User: The target is Protein ApaG from Shewanella: MSFPIDSIKIKVESHFLAQQSSLLEGKYVFSYTVTIVNLSDINVTLKSRHWIITDANGAESQVKGPGVVGETPTIAPNNAYQYTSGTVFETPVGFMHGRYTMESGLGETFEASIPSFRLAMPGVMQ

The starting nanobody, numbered sequentially along its chain, is: QVQLVESGGGLVQPGGSLRLSCAASGSNFILWDSGWYRQAPGEQRESVASMDFLFSTEYADSVKGRFTISRDNAKNTVALQMNSLKPEDTAVYYCHAVLNLGGQRGNYWGQGTQVTVSS

This is the structural model for those sequences.
Amino acid sequence: MSFPIDSIKIKVESHFLAQQSSLLEGKYVFSYTVTIVNLSDINVTLKSRHWIITDANGAESQVKGPGVVGETPTIAPNNAYQYTSGTVFETPVGFMHGRYTMESGLGETFEASIPSFRLAMPGVMQ
Amino acid sequence: QVQLVESGGGLVQPGGSLRLSCAASGSNFILWDSGWYRQAPGEQRESVASMDFLFSTEYADSVKGRFTISRDNAKNTVALQMNSLKPEDTAVYYCHAVLNLGGQRGNYWGQGTQVTVSS
């Protein structure tokens, strides 16, 4: 049987970082915290990430790389892994989505989708 | 590439003060952790003070209340204010930076600046 990908739950929370931002220079800085929950009965290991980042002007960029924040964590059954990183937009609103490439404890490689989330400076109507 | 350059080291009497500065060059470091490490002769390098990209700070117990880390994002600099210096603070002090962008971490080190506390 293939790995039940729906058993991997991903939630992302973002925060506008006013102190790091410069509205005069058009720099809108955000943190985002990712929580990955393994509801399966086997270990999963996060191998790589792929982010698709879109600003309010429709400009797209992508970020790919091994691991997250210098780690390739293994998440045990019924456990979670959480990390925080950052991003910079040239618009006060943007969106991110993507995927993690993961490996089950049985050696199967699969992708877990990261749901799209909005990053916005407080007070922006969109 | 990022380069880190420390300044502000020197010779000071016990009870004196020094301010170390670390200037970063290359790309913008809006989303970086920064910190100071030190290494005395014959000792391992130890963390002294750090400030993450969310401005949360940590200090070694031996320097709490005496040292203060700060940063100026517009100038891409991080500073260490060192007060009430003791002979035990004698070391080479290194600037350290970690870039946090898109889930990546990049580690960068300065060349170090000597601090000597003696009468």

Model: All structures and binding outcomes here are computed predictions, not experimental measurements.

User: Assume the binder takes Leu101 to Arg and Gly102 to Ala. Is binding predicted to drop?

Model: No, it's predicted to stay about level. Leu101 only grazes target residues 85 to 87, whereas Arg101 rests against target Val88, and Ala102 reaches target Val63. Together they bring no clear gain, so the starting design remains the baseline.

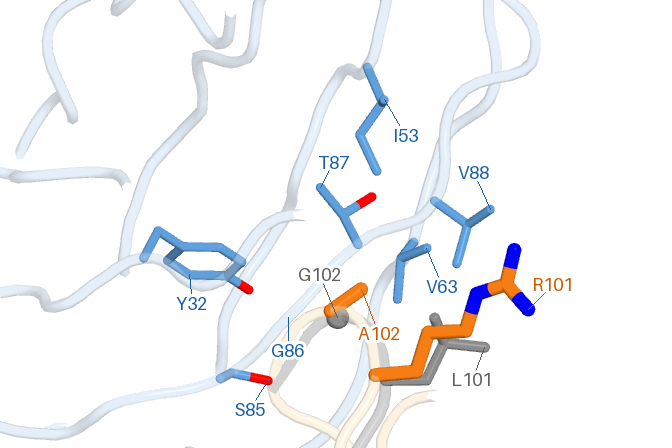
Leu101 to Arg and Gly102 to Ala, old side chains gray and new orange, with target residues including Val63 and Val88 in blue. The close-ups each come from a single predicted structure, whose polar contacts are dashed; the text follows the consensus of the predictions, so the two can differ.

User: Do Phe53 to Leu and Gly103 to Tyr impair binding?

Model: Yes, predicted binding is severely impaired, and no reliable pose emerges. In the baseline, Phe53 lies against target Leu17, Ser31, Thr84 and Ser85, while Gly103's backbone hydrogen-bonds to target Tyr32, Val69 and Ser85. Losing the ring or crowding the glycine site could each be responsible.

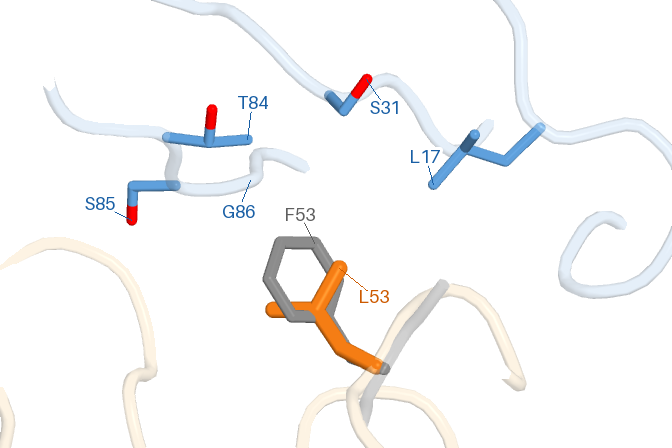
Phe53 to Leu, overlaid on the earlier pose, near target Leu17, Ser31 and Ser85.

User: Tell me whether Phe55 to Leu with Leu101 to Tyr gains or loses affinity.

Model: It gains predicted affinity and becomes the baseline. Leu55 keeps the contacts with target Gln19 and Gln20. Tyr101 settles against target Val63 and Thr87, and binder Gln104 now meets that valine too. The broad tyrosine ring plausibly covers this patch better, though neither mutation is tested alone.

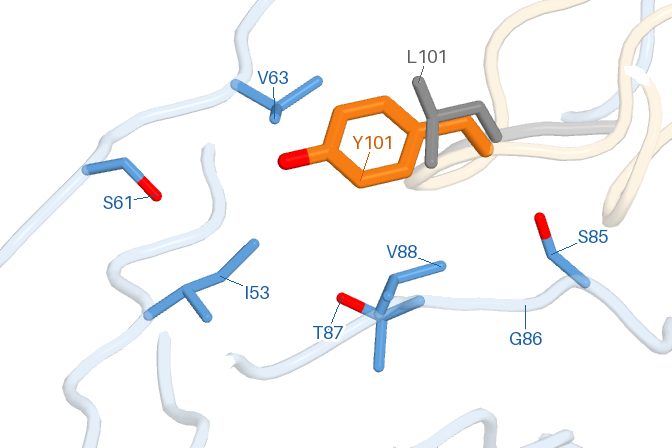
Leu101 to Tyr beside target Ile53, Val63 and Thr87.

User: Describe the binding consequence of Leu31 to Ile.

Model: A steep predicted decline. Leu31 sits against target Gly86, Thr87 and Val88, but the mutant cannot be placed with confidence. Isoleucine is just as hydrophobic, so its branching next to the backbone may be the difficulty.

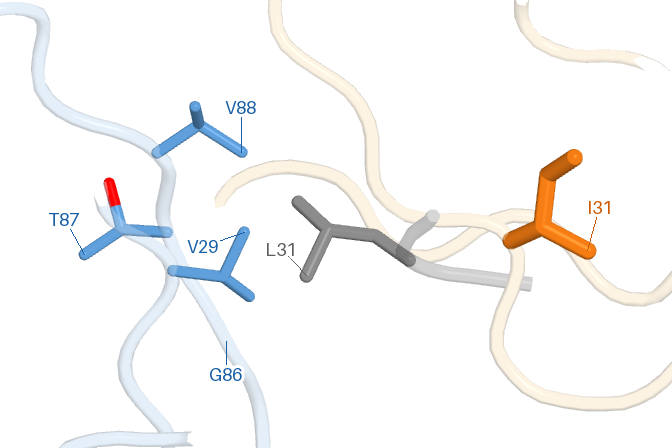
Leu31 to Ile with target Val29, Gly86, Thr87 and Val88.

User: Could Gly102 to Ala alone give the binder a tighter hold?

Model: Yes, a tighter hold is predicted, and this mutant becomes the baseline. The backbone keeps its hydrogen bonds to target Arg49 and Gly86, while alanine adds contact with target Val63. Its methyl group probably fills a small hydrophobic gap.

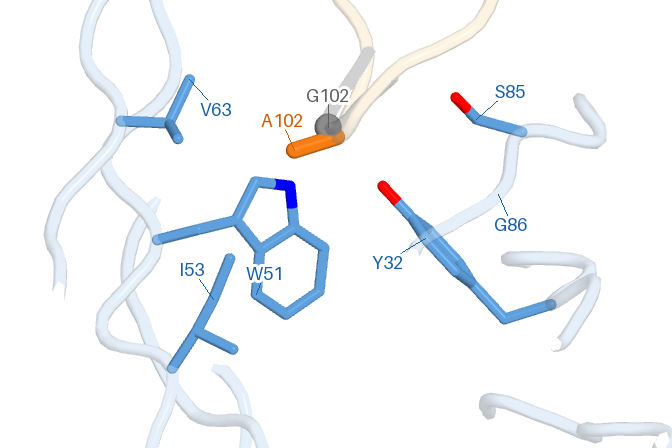
Gly102 to Ala among target Trp51, Val63 and Gly86.

User: Summarise the binding consequence of Gly103 to Ala.

Model: Reduced predicted binding. The backbone hydrogen bonds survive, and alanine even adds contacts with target Arg49, Val68 and Tyr83, so the contacts don't explain the loss. Gly103 stays.

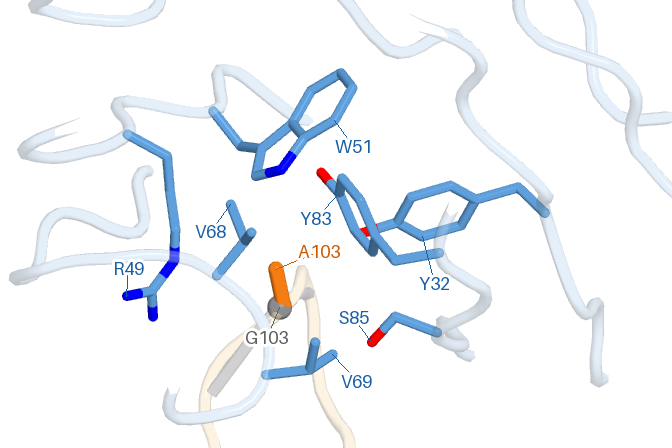
Gly103 to Ala among target Tyr32, Arg49, Val68 and Tyr83.

User: Suppose Gly103 to Ile comes with Arg105 to Gln. Is binding predicted to drop?

Model: Yes, it's predicted to drop sharply. The binder shifts, Ile103 lacks glycine's backbone hydrogen bonds, and Gln105 gives up arginine's contact with target Val69. Binder Tyr101 and Ala102 also leave target Val63, suggesting a disturbance across the CDR3 loop.

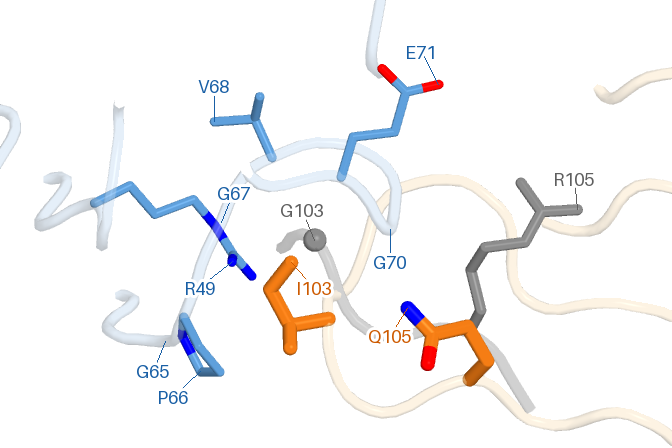
Gly103 to Ile and Arg105 to Gln near target Arg49, Pro66 and Gly70, with the old binder overlaid on the new pose.

User: Do Tyr101 to Thr and Arg105 to Ser impair binding?

Model: Yes, modelled binding suffers greatly. Both shorter side chains merely skim the target, giving up its Val63 and Thr87 on one side and its Val69 on the other. Binder Gly103 also loses hydrogen bonds to target Tyr32 and Val69, so the longer residues may brace the backbone between them.

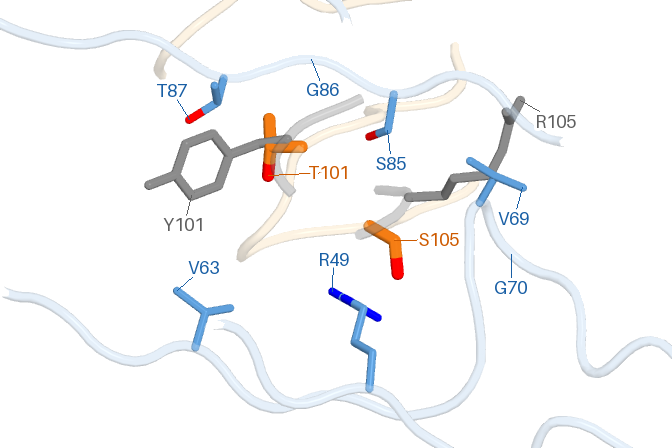
Tyr101 to Thr and Arg105 to Ser with target Val63, Val69 and Thr87.

User: Does Gly103 to Trp gain or lose affinity?

Model: It loses a great deal of predicted affinity. Tryptophan reaches target Val63, but glycine's hydrogen bonds disappear, as does the one between binder Ala102 and target Gly86. The bulky ring seems unable to fit where glycine sits.

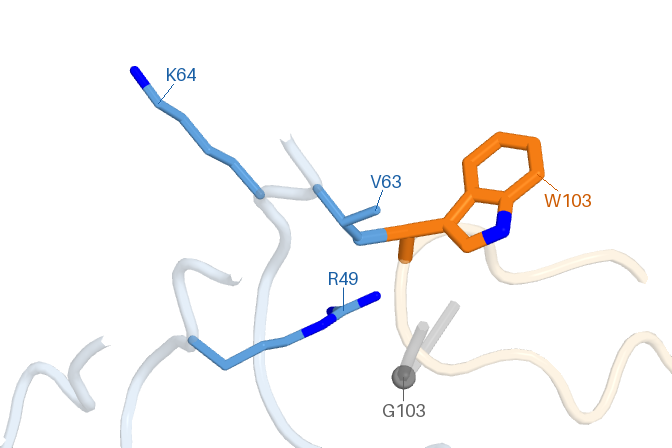
Gly103 to Trp near target Arg49, Val63 and Lys64, with the old binder overlaid on the new pose.

User: What is the predicted consequence of Tyr101 to Gln?

Model: Decline. Glutamine only brushes target Ser85, Gly86 and Val88, whereas tyrosine lies against target Val63 and Thr87. A flexible polar side chain is probably a poorer match for their methyl groups than an aromatic ring.

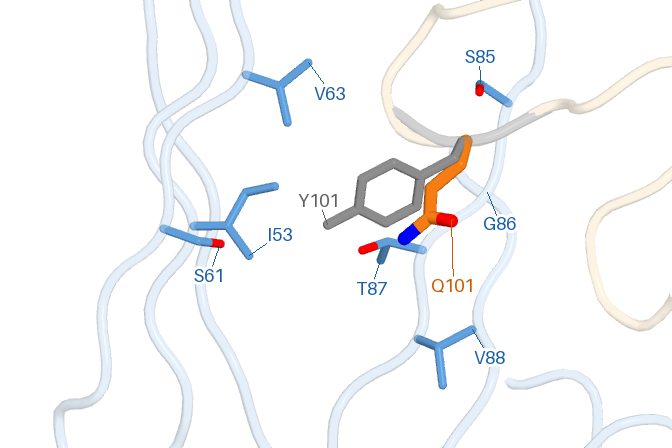
Tyr101 to Gln beside target Val63, Thr87 and Val88.

User: Could Gln104 to Arg with Arg105 to Gln tighten the hold?

Model: No, a looser hold is expected. The original residues touch target Val63 and Val69 respectively, while neither replacement finds a lasting partner, and binder Tyr101 slips off target Val63. Net charge is unchanged, so side-chain placement appears to matter.

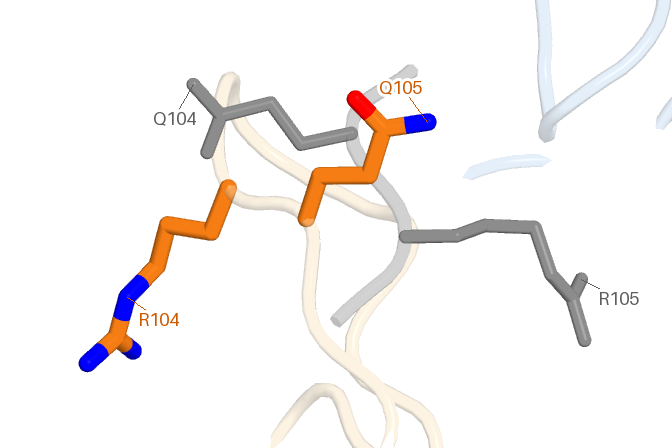
Gln104 to Arg and Arg105 to Gln, with the old binder overlaid on the new pose and no target residue near enough to draw.

User: Summarise the effect of Leu54 to Ile with Asn100 to Thr.

Model: Greatly reduced predicted binding. Before and after, position 54 lightly touches target Leu17, and position 100 target Ser85 and Gly86. Binder Asn73 even gains a hydrogen bond to target Gln20, so the contacts leave this result unexplained.

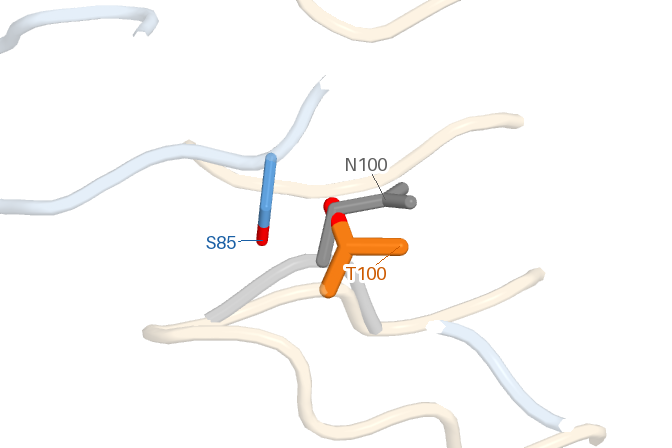
Asn100 to Thr beside target Ser85.

User: Assume Ile30 to Glu and Gly103 to Ile are introduced. Is binding predicted to drop?

Model: No, it's predicted to stay roughly level, and the baseline stands. Glu30 keeps the contact with target Val29 and forms a salt bridge with target Lys27. The pose again shifts, and position 103 loses its hydrogen bonds. The charge pair may compensate, but this mutant also retains Arg105, unlike the earlier one carrying Ile103.

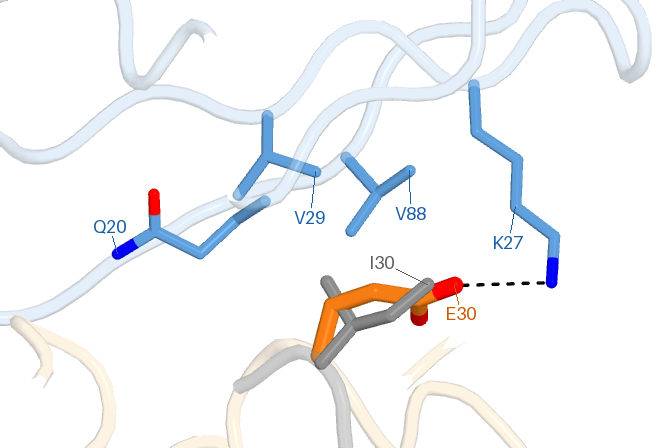
Ile30 to Glu with target Lys27 and Val29.

User: Do Ile30 to Met and Leu31 to Tyr impair binding?

Model: Yes, computed binding is badly impaired. Met30 extends beyond target Val29 to Leu17 and Gly86. Tyr31's backbone hydrogen-bonds to target Gln20, whereas Leu31 has no consistent contact in this baseline. These added contacts don't account for the loss, though both mutants replacing Leu31 fare poorly.

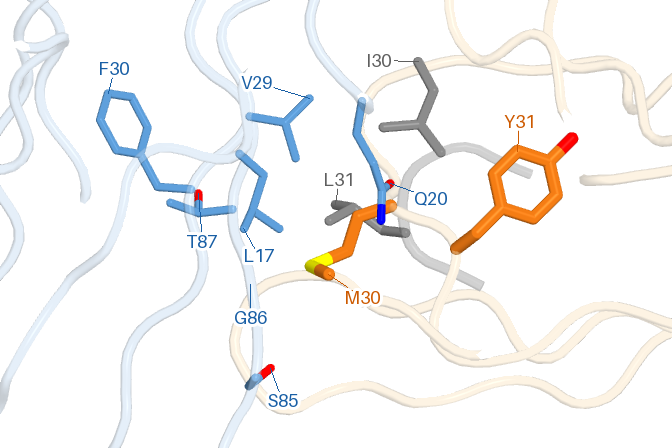
Ile30 to Met and Leu31 to Tyr near target Leu17, Gln20 and Val29.

User: Tell me whether Ile30 to Ala with Gln104 to Gly gains or loses affinity.

Model: It gains predicted affinity and becomes the baseline. Ala30 still meets target Val29 and adds target Gln20. Gly104 trades contact with target Val63 for a faint touch on its Arg49 and Ser85. Smaller residues may let the loops settle more easily, but their contributions can't be separated.

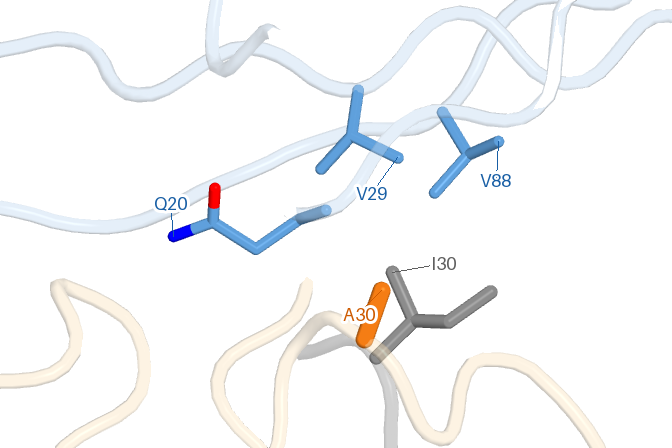
Ile30 to Ala with target Gln20, Val29 and Val88.

User: Briefly describe the consequence of Asn28 to Tyr with Trp32 to Arg.

Model: A large predicted decline, with no dependable pose. In the baseline, Asn28 hardly reaches target Val88 and Trp32 has no persistent target contact. Tryptophan might instead support the binder's own loops, though either mutation could be at fault.

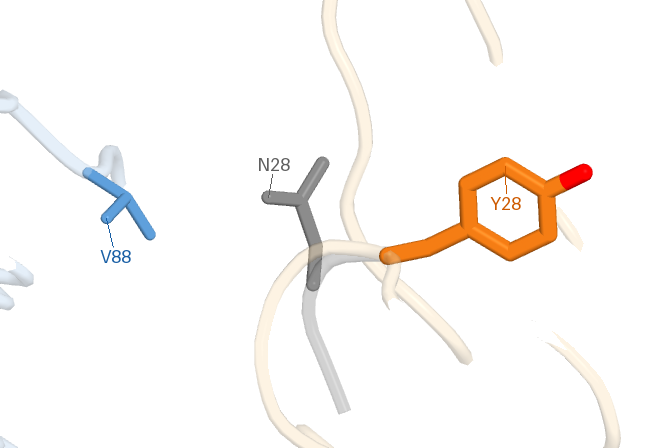
Asn28 to Tyr, overlaid on the earlier pose, near target Val88.

User: Which design is best overall?

Model: The one carrying Ile30 to Ala, Phe55 to Leu, Leu101 to Tyr, Gly102 to Ala and Gln104 to Gly. It is predicted to bind far better than the start, with moderate confidence in its interface.

Its sequence is: QVQLVESGGGLVQPGGSLRLSCAASGSNFALWDSGWYRQAPGEQRESVASMDFLLSTEYADSVKGRFTISRDNAKNTVALQMNSLKPEDTAVYYCHAVLNYAGGRGNYWGQGTQVTVSS

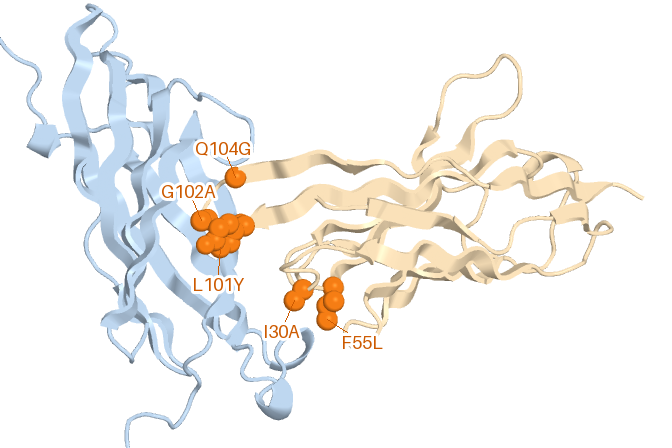
The final complex, target pale blue and binder pale orange, with side chains that differ from the start as orange spheres.

User: What does this target want from a binder?

Model: The predictions favor a CDR3 with a small-residue center: Ala102 and Gly103 offer backbone hydrogen bonds to target Tyr32, Arg49, Val69, Ser85 and Gly86. Flanking them, aromatic Tyr101 covers target Val63 and Thr87, and long Arg105 lies against target Val69.

In CDR1, the favored design sets small Ala30 against target Gln20 and Val29, and Leu31 along target residues 86 to 88. In CDR2, hydrophobic Phe53 and Leu54 meet target Leu17, while leucine suffices at 55 beside target Gln19 and Gln20.

The predictions argue against enlarging Gly103, which at best breaks even alongside Glu30, and against replacing Leu31 or putting smaller polar residues at 101. Changes to Trp32, Phe53, Leu54, Asn100 or Arg105 also look risky, though that evidence comes only from paired mutations.